An arginine on a strand of the target, a UspA domain-containing protein from Exiguobacterium, stands out in a site otherwise rich in glutamates, glutamines and tyrosines. The starting nanobody meets it with CDR3, the third of its binding loops. All structures and outcomes here are a computer's estimates, not laboratory measurements.

Target: MGKVFLAADGSAHSKRALEKAIQLAKASDASIDIVHVVSAKESKEAALNSTGKIDLETKRQQMLQPLFDQIVAAGLEYEYIELRGEPDIELVKYANHQPYEYVVVGSRGLNTFQEFVLGSVSHKLAKRALAPVIIVK

Starting nanobody: EVKLVESGGGLVQPGGSLRLSCAASGFTFSIFRMGWYRQTPGKQRDLVADIKQSGTPNYGDSVKGRFTISRDNTKNTVYLQMNSLKPEDTAVYYCARGFIYPEASEDYWGQGTQVTVSS

Predicted structure:
């Protein structure tokens, strides 16, 4: 049974990327590895807010819950992998630690001038991932 | 703020049984693989069993057929039923969240519970 790698951050771009990942996983009879890297900035924010009202880790995980539900509803299995470090480094390392059928990643989110800016993650995955990379707009 | 609290360890005679529990809080339990690992002094932690979100278990070779891992997502708890215990099962048992990847830092572990199998 093969695997499809999905880089996820809970954004609208991740949701469209998931739809493609599901399509590819069904076609390949594969499961989906959903991989999120908690950056140093996210870790610092989580630590600062953990003494407050809302745990940012729990909030992020709850925001991702609809993605997991969608995978299960499609009749597929998934694994959620949470890594820590620099996203472009850790995602490439994990994408190459085993053979994936596809590496699926969304485009970057909004910037001040343009809607489609290729971020460092999608650039690094396209450059260094061993599996075919699908960048979903 | 992730908390994993193990319980149920103790002293038991060879052939006996123990049931370990791990109460989890501070994260969305239902979306993570959960696992039990064990460690003897001076050695690395070894996988005992883990269990997917779906309930699908995986066992280390030395415990297969004797131990059963299970989870209750409504109680945020993972269990390890340990039957036919042997002296070599003596260790500190740790509950863990997620897939333990050697090069990943930031693994989440409980404090451990001692299991001693001795006549």
């Amino acid at each position: 049974m093969g695997k499809v790698f999905l880089a996820a951050d809970g954004s609208a771009h991740s949701k469209r990327a998931l739809e493609k990942a599901i399509q590819l996983a069904k076609a390949s009879d594969a499961s989906i590895d959903i991989v999120h890297v908690v950056s140093a900035k996210e870790s610092k924010e989580a630590a600062l807010n953990s003494t407050g009202k809302i745990d940012l880790e729990t909030k992020r995980q709850q925001m991702l819950q609809p993605l997991f539900d969608q995978i299960v509803a499609a009749g597929l299995e998934y694994e959620y992998i949470e890594l820590r470090g620099e996203p472009d480094i850790e995602l490439v390392k994990y994408a190459n630690h085993q053979p994936y059928e596809y590496v699926v990643v969304g485009s970057r989110g909004l910037n001040t001038f343009q809607e489609f800016v290729l971020g460092s993650v999608s650039h690094k995955l396209a450059k260094r991932a061993l599996a075919p990379v699908i960048i979903v707009k | 703020e992730v908390k994993l609290v193990e319980s149920g360890g103790g002293l038991v005679q060879p052939g006996g049984s123990l049931r370990l529990s791990c109460a989890a809080s501070g994260f969305t339990f239902s979306i993570f693989r959960m696992g039990w690992y064990r460690q003897t002094p001076g050695k690395q932690r070894d996988l005992v069993a883990d269990i997917k979100q779906s309930g699908t278990p995986n066992y280390g070779d030395s415990v297969k057929g004797r131990f059963t891992i299970s989870r209750d997502n409504t109680k945020n708890t993972v269990y390890l039923q340990m039957n036919s215990l042997k002296p070599e099962d003596t260790a500190v048992y740790y509950c863990a969240r997620g897939f333990i990847y050697p090069e990943a830092s930031e693994d989440y572990w409980g404090q451990g519970t001692q299991v001693t199998v001795s006549s």

Each variant edits the best nanobody so far, called the incumbent, and is compared with it.

## Variant 1: Two aspartates in CDR1

Aspartate in place of both Thr28 and Phe32 is predicted to diminish binding sharply. Thr28 hydrogen-bonds to target Gln61, while Phe32 rests against target Gln61, Tyr80 and Glu82. The variant has no reliable placement, perhaps because carboxylates are costly to bury near a glutamate.

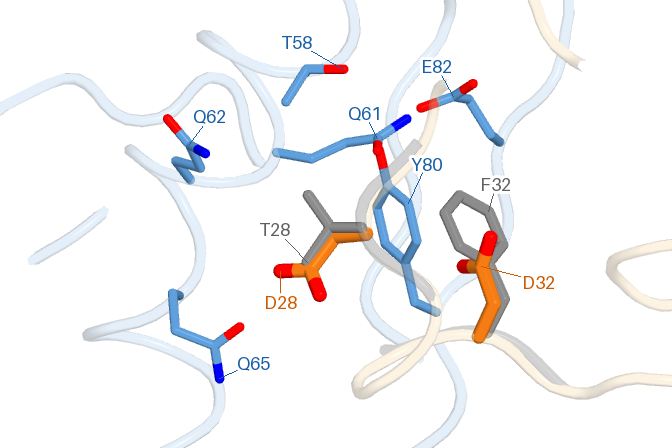
Aspartates 28 and 32 (orange) overlay the old side chains (gray) in the earlier pose, beside target Gln61, Tyr80 and Glu82 (blue). Throughout, dashed lines are the polar contacts of just the one model drawn; some don't hold up in repeat predictions, and the text doesn't count them.

## Variant 2: Positions 28 and 106

Isoleucine in place of Thr28, with tyrosine in place of Glu106 in CDR3, is strongly disfavored by the calculation. No convincing complex forms. Isoleucine lacks threonine's hydrogen-bonding hydroxyl, and tyrosine cannot reproduce Glu106's salt bridge to target Arg84. Either loss could matter.

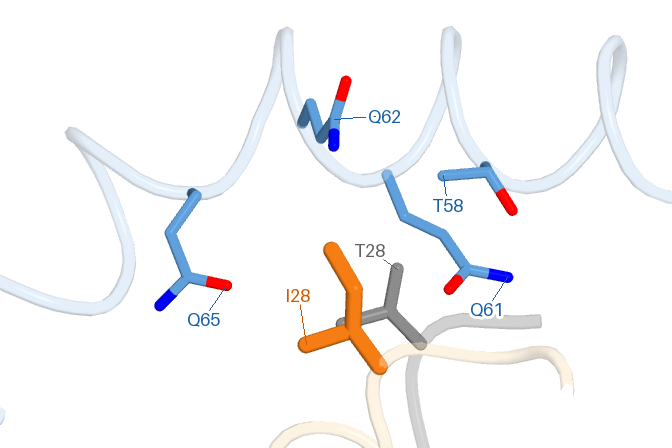
Isoleucine replaces Thr28 near target Thr58, Gln61 and Gln62.

## Variant 3: Aromatics at 32 and 52

Tryptophan in place of Phe32, with tyrosine in place of Lys52 in CDR2, leaves predicted binding about level. Tryptophan still touches target Tyr80 and adds a hydrogen bond to Gln61. Tyrosine trades a salt bridge with target Glu77 for packing against Glu77 and Tyr78, and binder Arg97 loses its bridge to target Glu82. Gains and losses may cancel, and the incumbent stays.

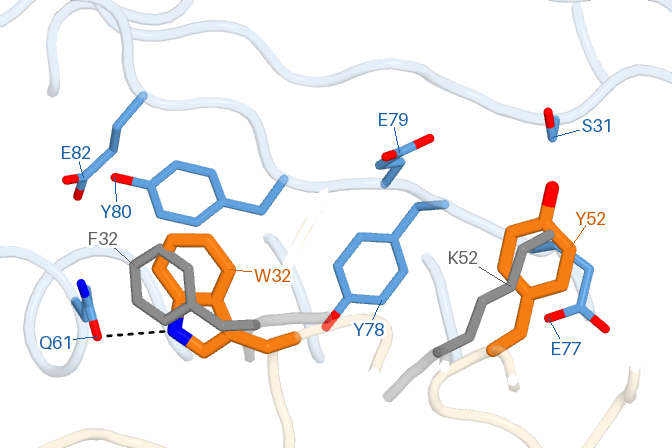
Tryptophan replaces Phe32 and tyrosine replaces Lys52, beside target Gln61, Glu77, Tyr78 and Tyr80.

## Variant 4: Positions 32 and 108

The calculation disfavors leucine in place of Phe32 combined with arginine in place of Tyr108. In CDR3, Tyr108 hydrogen-bonds to target Glu57 and Arg84. The variant's geometry is uncertain, but it removes two rings and may bring a positive charge too near Arg84.

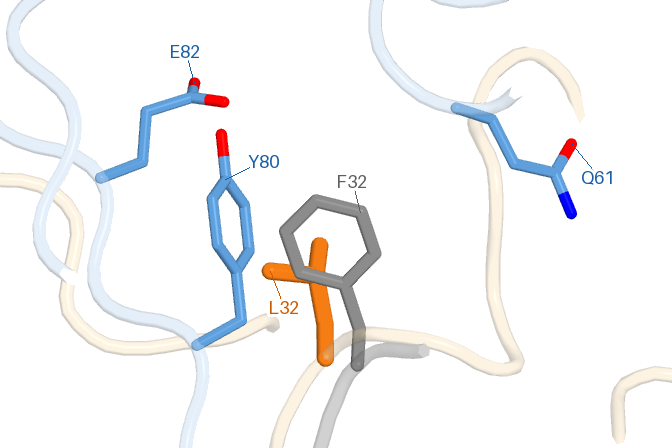
Leucine replaces Phe32 near target Gln61, Tyr80 and Glu82.

## Variant 5: Valine at 99

Valine in place of Phe99 is predicted to boost binding. The CDR3 phenylalanine only grazes target Tyr94, whereas valine settles against target Glu79, suggesting that a compact side chain fits better along this strand. This variant becomes the incumbent.

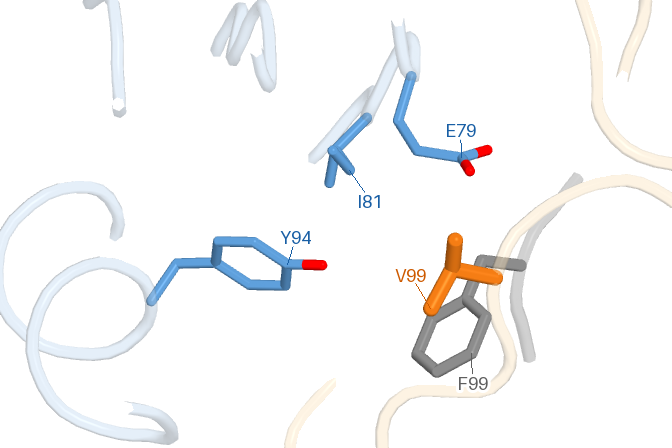
Valine replaces Phe99 among target Glu79, Ile81 and Tyr94.

## Variant 6: Positions 28 and 105

Histidine in place of Thr28, with lysine in place of Ser105 in CDR3, is favored by the calculation. Histidine keeps the backbone hydrogen bond to target Gln61 and reaches along the helix to touch Gln62 and hydrogen-bond to Gln65. Where serine only brushes target Arg84, lysine lies against it and forms a salt bridge with Glu90, though near the like-charged Lys93. Both edits carry forward.

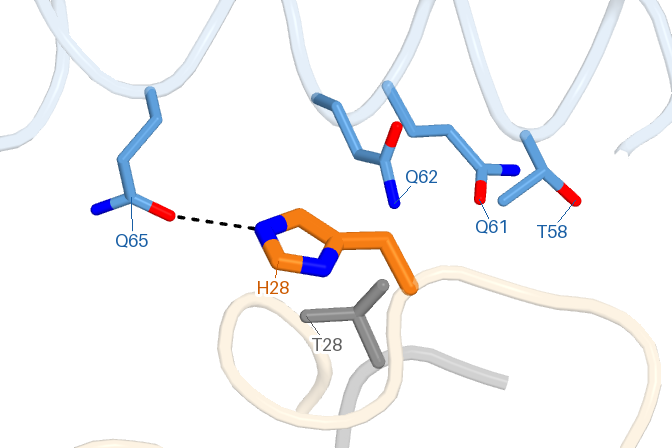
Histidine replaces Thr28 beside target Gln61, Gln62 and Gln65.

## Variant 7: Serine at 105

Serine in place of Lys105 makes little difference to predicted binding. The bridge to target Glu90 gives way to a hydrogen bond with the backbone of Arg84. This reversal suggests that His28 supplies most of the previous gain. The incumbent keeps Lys105.

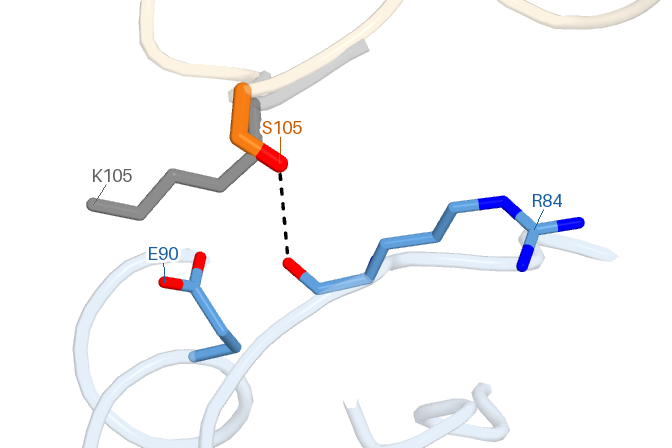
Serine replaces Lys105 near target Arg84 and Glu90.

## Variant 8: Positions 97 and 101

Isoleucine in place of Arg97, with asparagine in place of Tyr101, is predicted to diminish binding greatly. These CDR3 edits remove the charge that pairs with target Glu82 and the ring that lies against target Leu83, Tyr94 and His97. No dependable pose emerges, and the two effects cannot be separated.

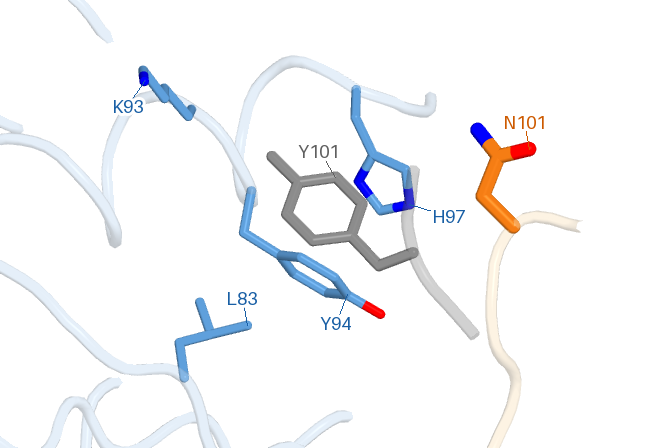
Asparagine replaces Tyr101, overlaid on the earlier pose near target Leu83, Tyr94 and His97.

## Variant 9: Neighbors in CDR1

Leucine in place of Ile31 and alanine in place of Phe32 are together heavily disfavored by the calculation. The original pair covers target Gln61 and Tyr80, with Ile31 also reaching Phe68. The variant cannot be placed with confidence, plausibly because alanine leaves part of this aromatic patch uncovered, although leucine's different branching may contribute.

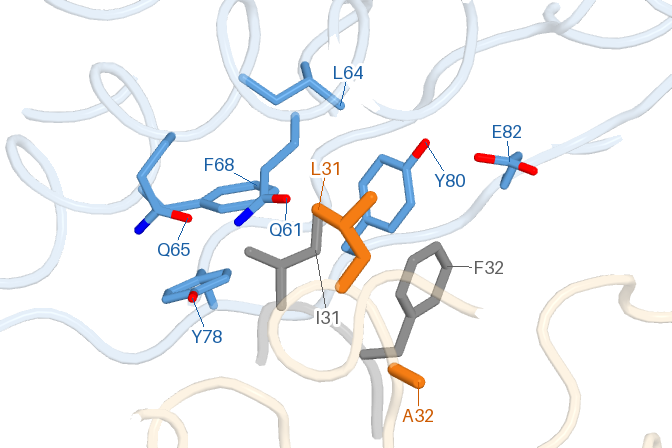
Leucine and alanine replace Ile31 and Phe32 near target Gln61, Phe68 and Tyr80.

## Variant 10: Tyrosine at 105

Tyrosine in place of Lys105 is predicted to diminish binding. It gives up lysine's contacts with target Arg84 and Glu90 without finding a lasting partner, and binder Tyr101 loses touch with target Leu83. Since serine is tolerated, the bulky ring is a likelier cause than the missing charge.

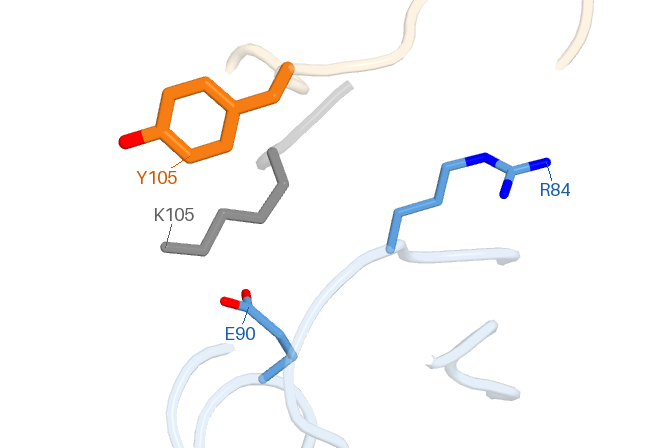
Tyrosine replaces Lys105 near target Arg84 and Glu90.

## Variant 11: Positions 31 and 53

Glutamine in place of Ile31, with tyrosine in place of Gln53 in CDR2, comes out roughly even in the calculation. Gln31 keeps contact with target Phe68 and exchanges packing against Gln61 and Tyr80 for a hydrogen bond to Tyr78, which position 53 still touches. Binder His28 loses its hydrogen bonds to the helix, possibly offsetting any gain. Neither edit is kept.

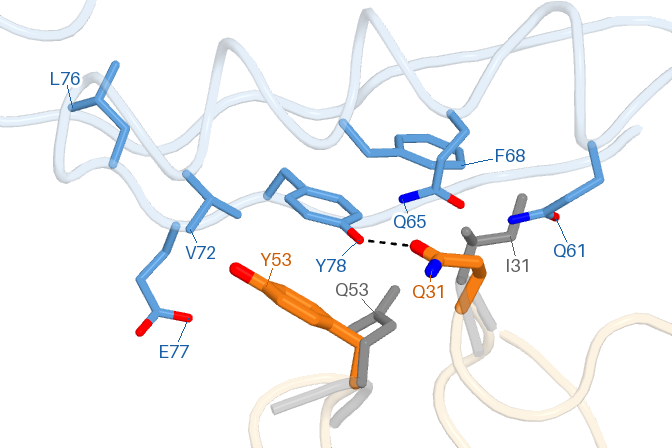
Glutamine replaces Ile31 and tyrosine replaces Gln53, beside target Phe68 and Tyr78.

## Variant 12: Positions 52 and 97

The calculation strongly disfavors asparagine in place of Lys52 together with threonine in place of Arg97. These short, neutral side chains cannot form the salt bridges to target Glu77 and Glu82, and no trustworthy pose results. Variant 3 loses both bridges without penalty, so the lack of compensating contacts may be what matters.

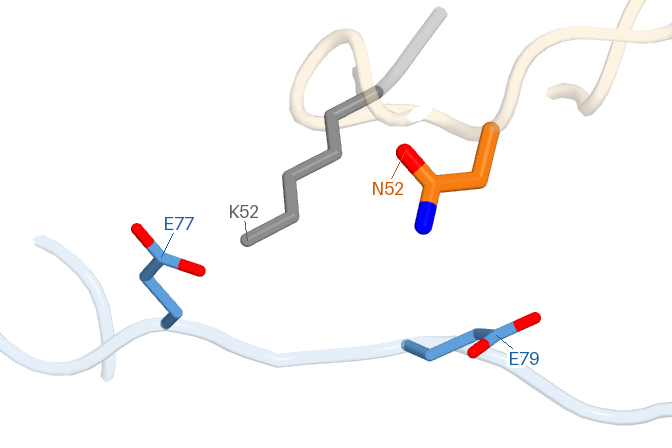
Asparagine replaces Lys52 near target Glu77 and Glu79.

## Variant 13: Positions 28 and 53

Isoleucine in place of His28, with asparagine in place of Gln53, is predicted to boost binding. Isoleucine drops the hydrogen bond to target Gln65 but nestles against Thr58, Gln61 and Gln62, keeping the backbone bond. Asparagine adds a hydrogen bond to target Tyr78, and binder Arg97 gains a bridge to target Glu57. Both edits enter the incumbent, though neither can be credited alone. Ile28's fit here also points to the Glu106 edit as the likelier problem in variant 2.

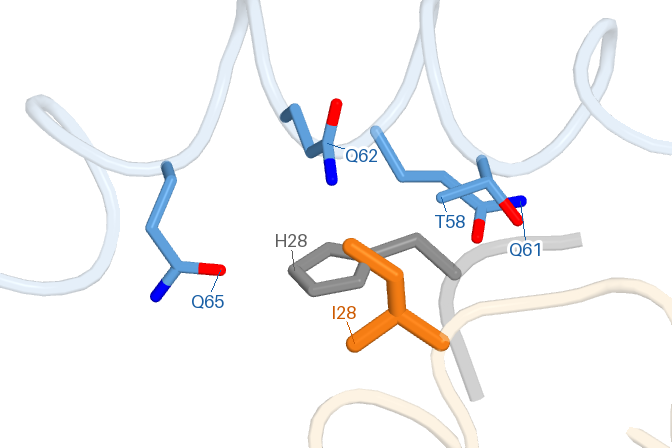
Isoleucine replaces His28 beside target Thr58, Gln61, Gln62 and Gln65.

## Variant 14: Positions 32 and 106

Leucine in place of Phe32, with glutamine in place of Glu106, is predicted to diminish binding steeply. Leucine touches target Tyr80 but no longer Gln61. Glutamine, similar to glutamate in size but neutral, loses both the salt bridge and the packing with target Arg84. Binder Lys52 also parts from target Glu77, suggesting a wider disturbance.

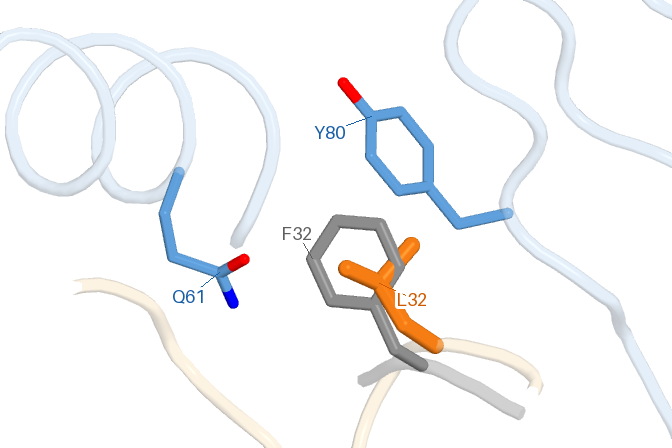
Leucine replaces Phe32 beside target Gln61 and Tyr80.

## Variant 15: Leucine at 101

Leucine in place of Tyr101 is disfavored by the calculation. Tyrosine spans target Leu83, Tyr94 and His97, while leucine retains only Tyr94. Hydrophobicity alone seems insufficient on a surface that accommodates a broad, flat ring.

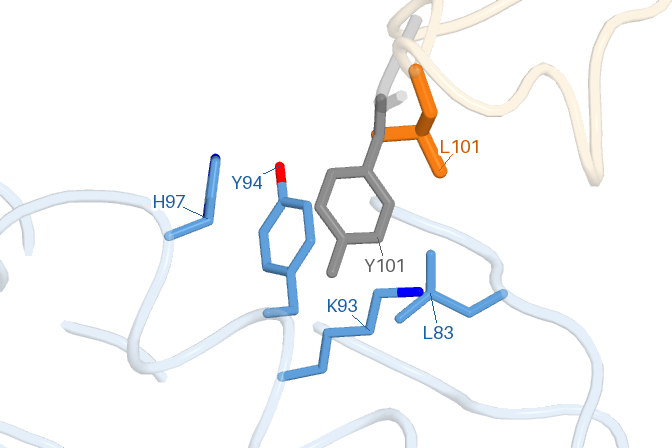
Leucine replaces Tyr101 near target Leu83, Tyr94 and His97.

## Variant 16: Positions 27 and 101

Tyrosine in place of Phe27 in CDR1, with asparagine in place of Tyr101, brings a large drop in predicted binding. Either ring at 27 merely skims the target helix around Thr58, whereas Asn101 gives up tyrosine's packing and scarcely reaches target His97. Given variant 15, the lost ring is the more probable cause.

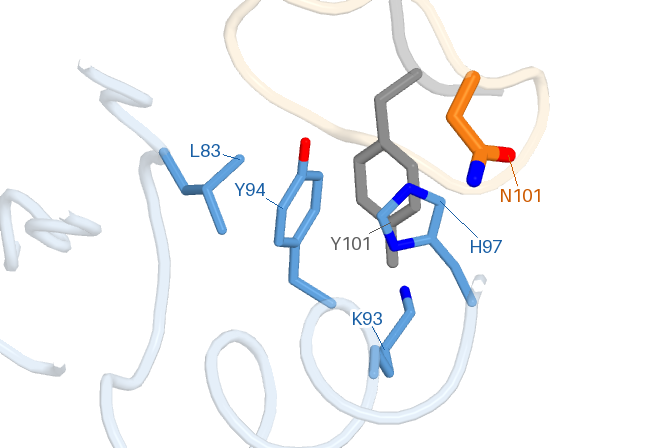
Asparagine replaces Tyr101 near target Leu83, Tyr94 and His97.

## Variant 17: Positions 33 and 99

Asparagine in place of Arg33 in CDR1, with tyrosine in place of Val99, is strongly disfavored by the calculation. Both incumbent residues press against target Glu79, and arginine also pairs with its charge. Their replacements hardly reach it. The lost bridge and the return of a large ring at 99 may both contribute.

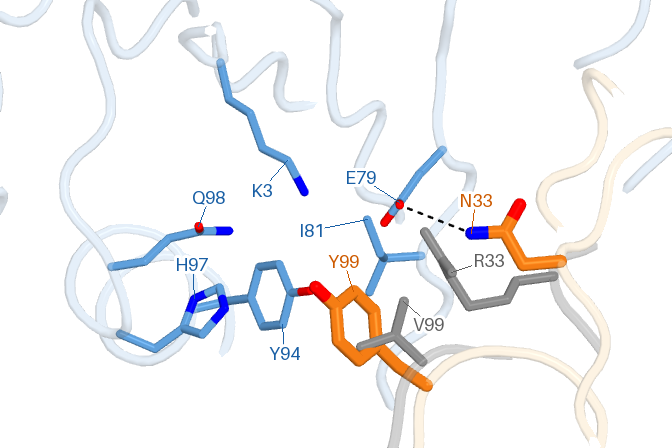
Tyrosine replaces Val99 and asparagine replaces Arg33, near target Glu79, Ile81 and Tyr94.

## Variant 18: Positions 100 and 105

Valine in place of Ile100, with aspartate in place of Lys105, is predicted to diminish binding. Position 100 in CDR3 has no persistent target contact either way. The incumbent's Lys105 now lies along target Arg84 and Gly85, while aspartate only brushes Arg84. An acid may be unwelcome near target Glu90, though its effect is not isolated.

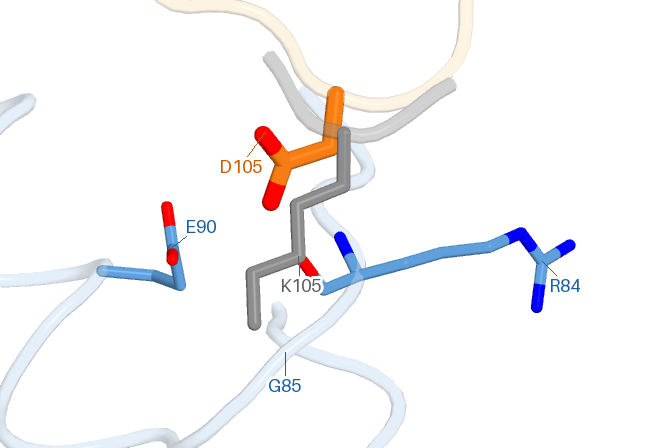
Aspartate replaces Lys105 near target Arg84, Gly85 and Glu90.

## What the target wants

The best design is variant 13, which carries Ile28, Asn53, Val99 and Lys105. Its interface is modelled confidently, and it is predicted to bind far better than the start.

Final nanobody: EVKLVESGGGLVQPGGSLRLSCAASGFIFSIFRMGWYRQTPGKQRDLVADIKNSGTPNYGDSVKGRFTISRDNTKNTVYLQMNSLKPEDTAVYYCARGVIYPEAKEDYWGQGTQVTVSS

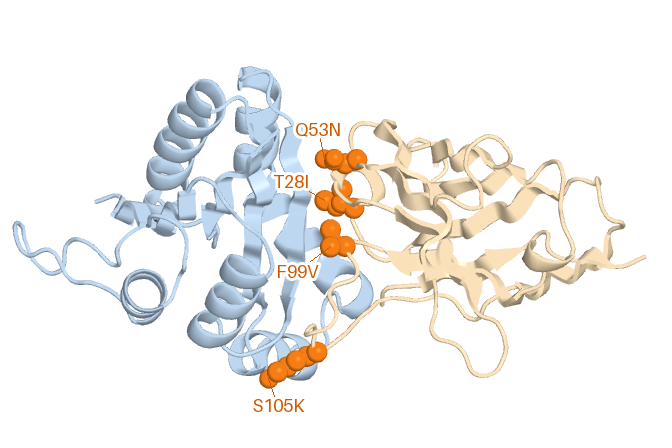
The final complex shows the target in pale blue and the binder in pale orange, with side chains that differ from the start as orange spheres.

The predictions favor a CDR1 that packs closely against the target helix and Tyr80, with isoleucine at 28 and 31 and an aromatic ring at 32. Glutamine at 31 is tolerated alongside tyrosine at 53. Elsewhere, they favor asparagine at 53 to hydrogen-bond with target Tyr78, compact valine at 99 against Glu79, and tyrosine at 101 across Leu83, Tyr94 and His97.

They also favor complementary charges: binder Arg33, Lys52 and Arg97 facing target Glu79, Glu77 and Glu82, and binder Glu106 facing Arg84, with binder Tyr108 hydrogen-bonding beside it. Position 105 accepts lysine or serine.

The calculations discourage large rings at 99 and 105, an acid at 105, smaller nonaromatic residues at 32 and 101, and removing salt bridges without replacement contacts. The preferences at 99 and 101, and against tyrosine at 105, rest on single edits. Most others come from paired edits and are less certain.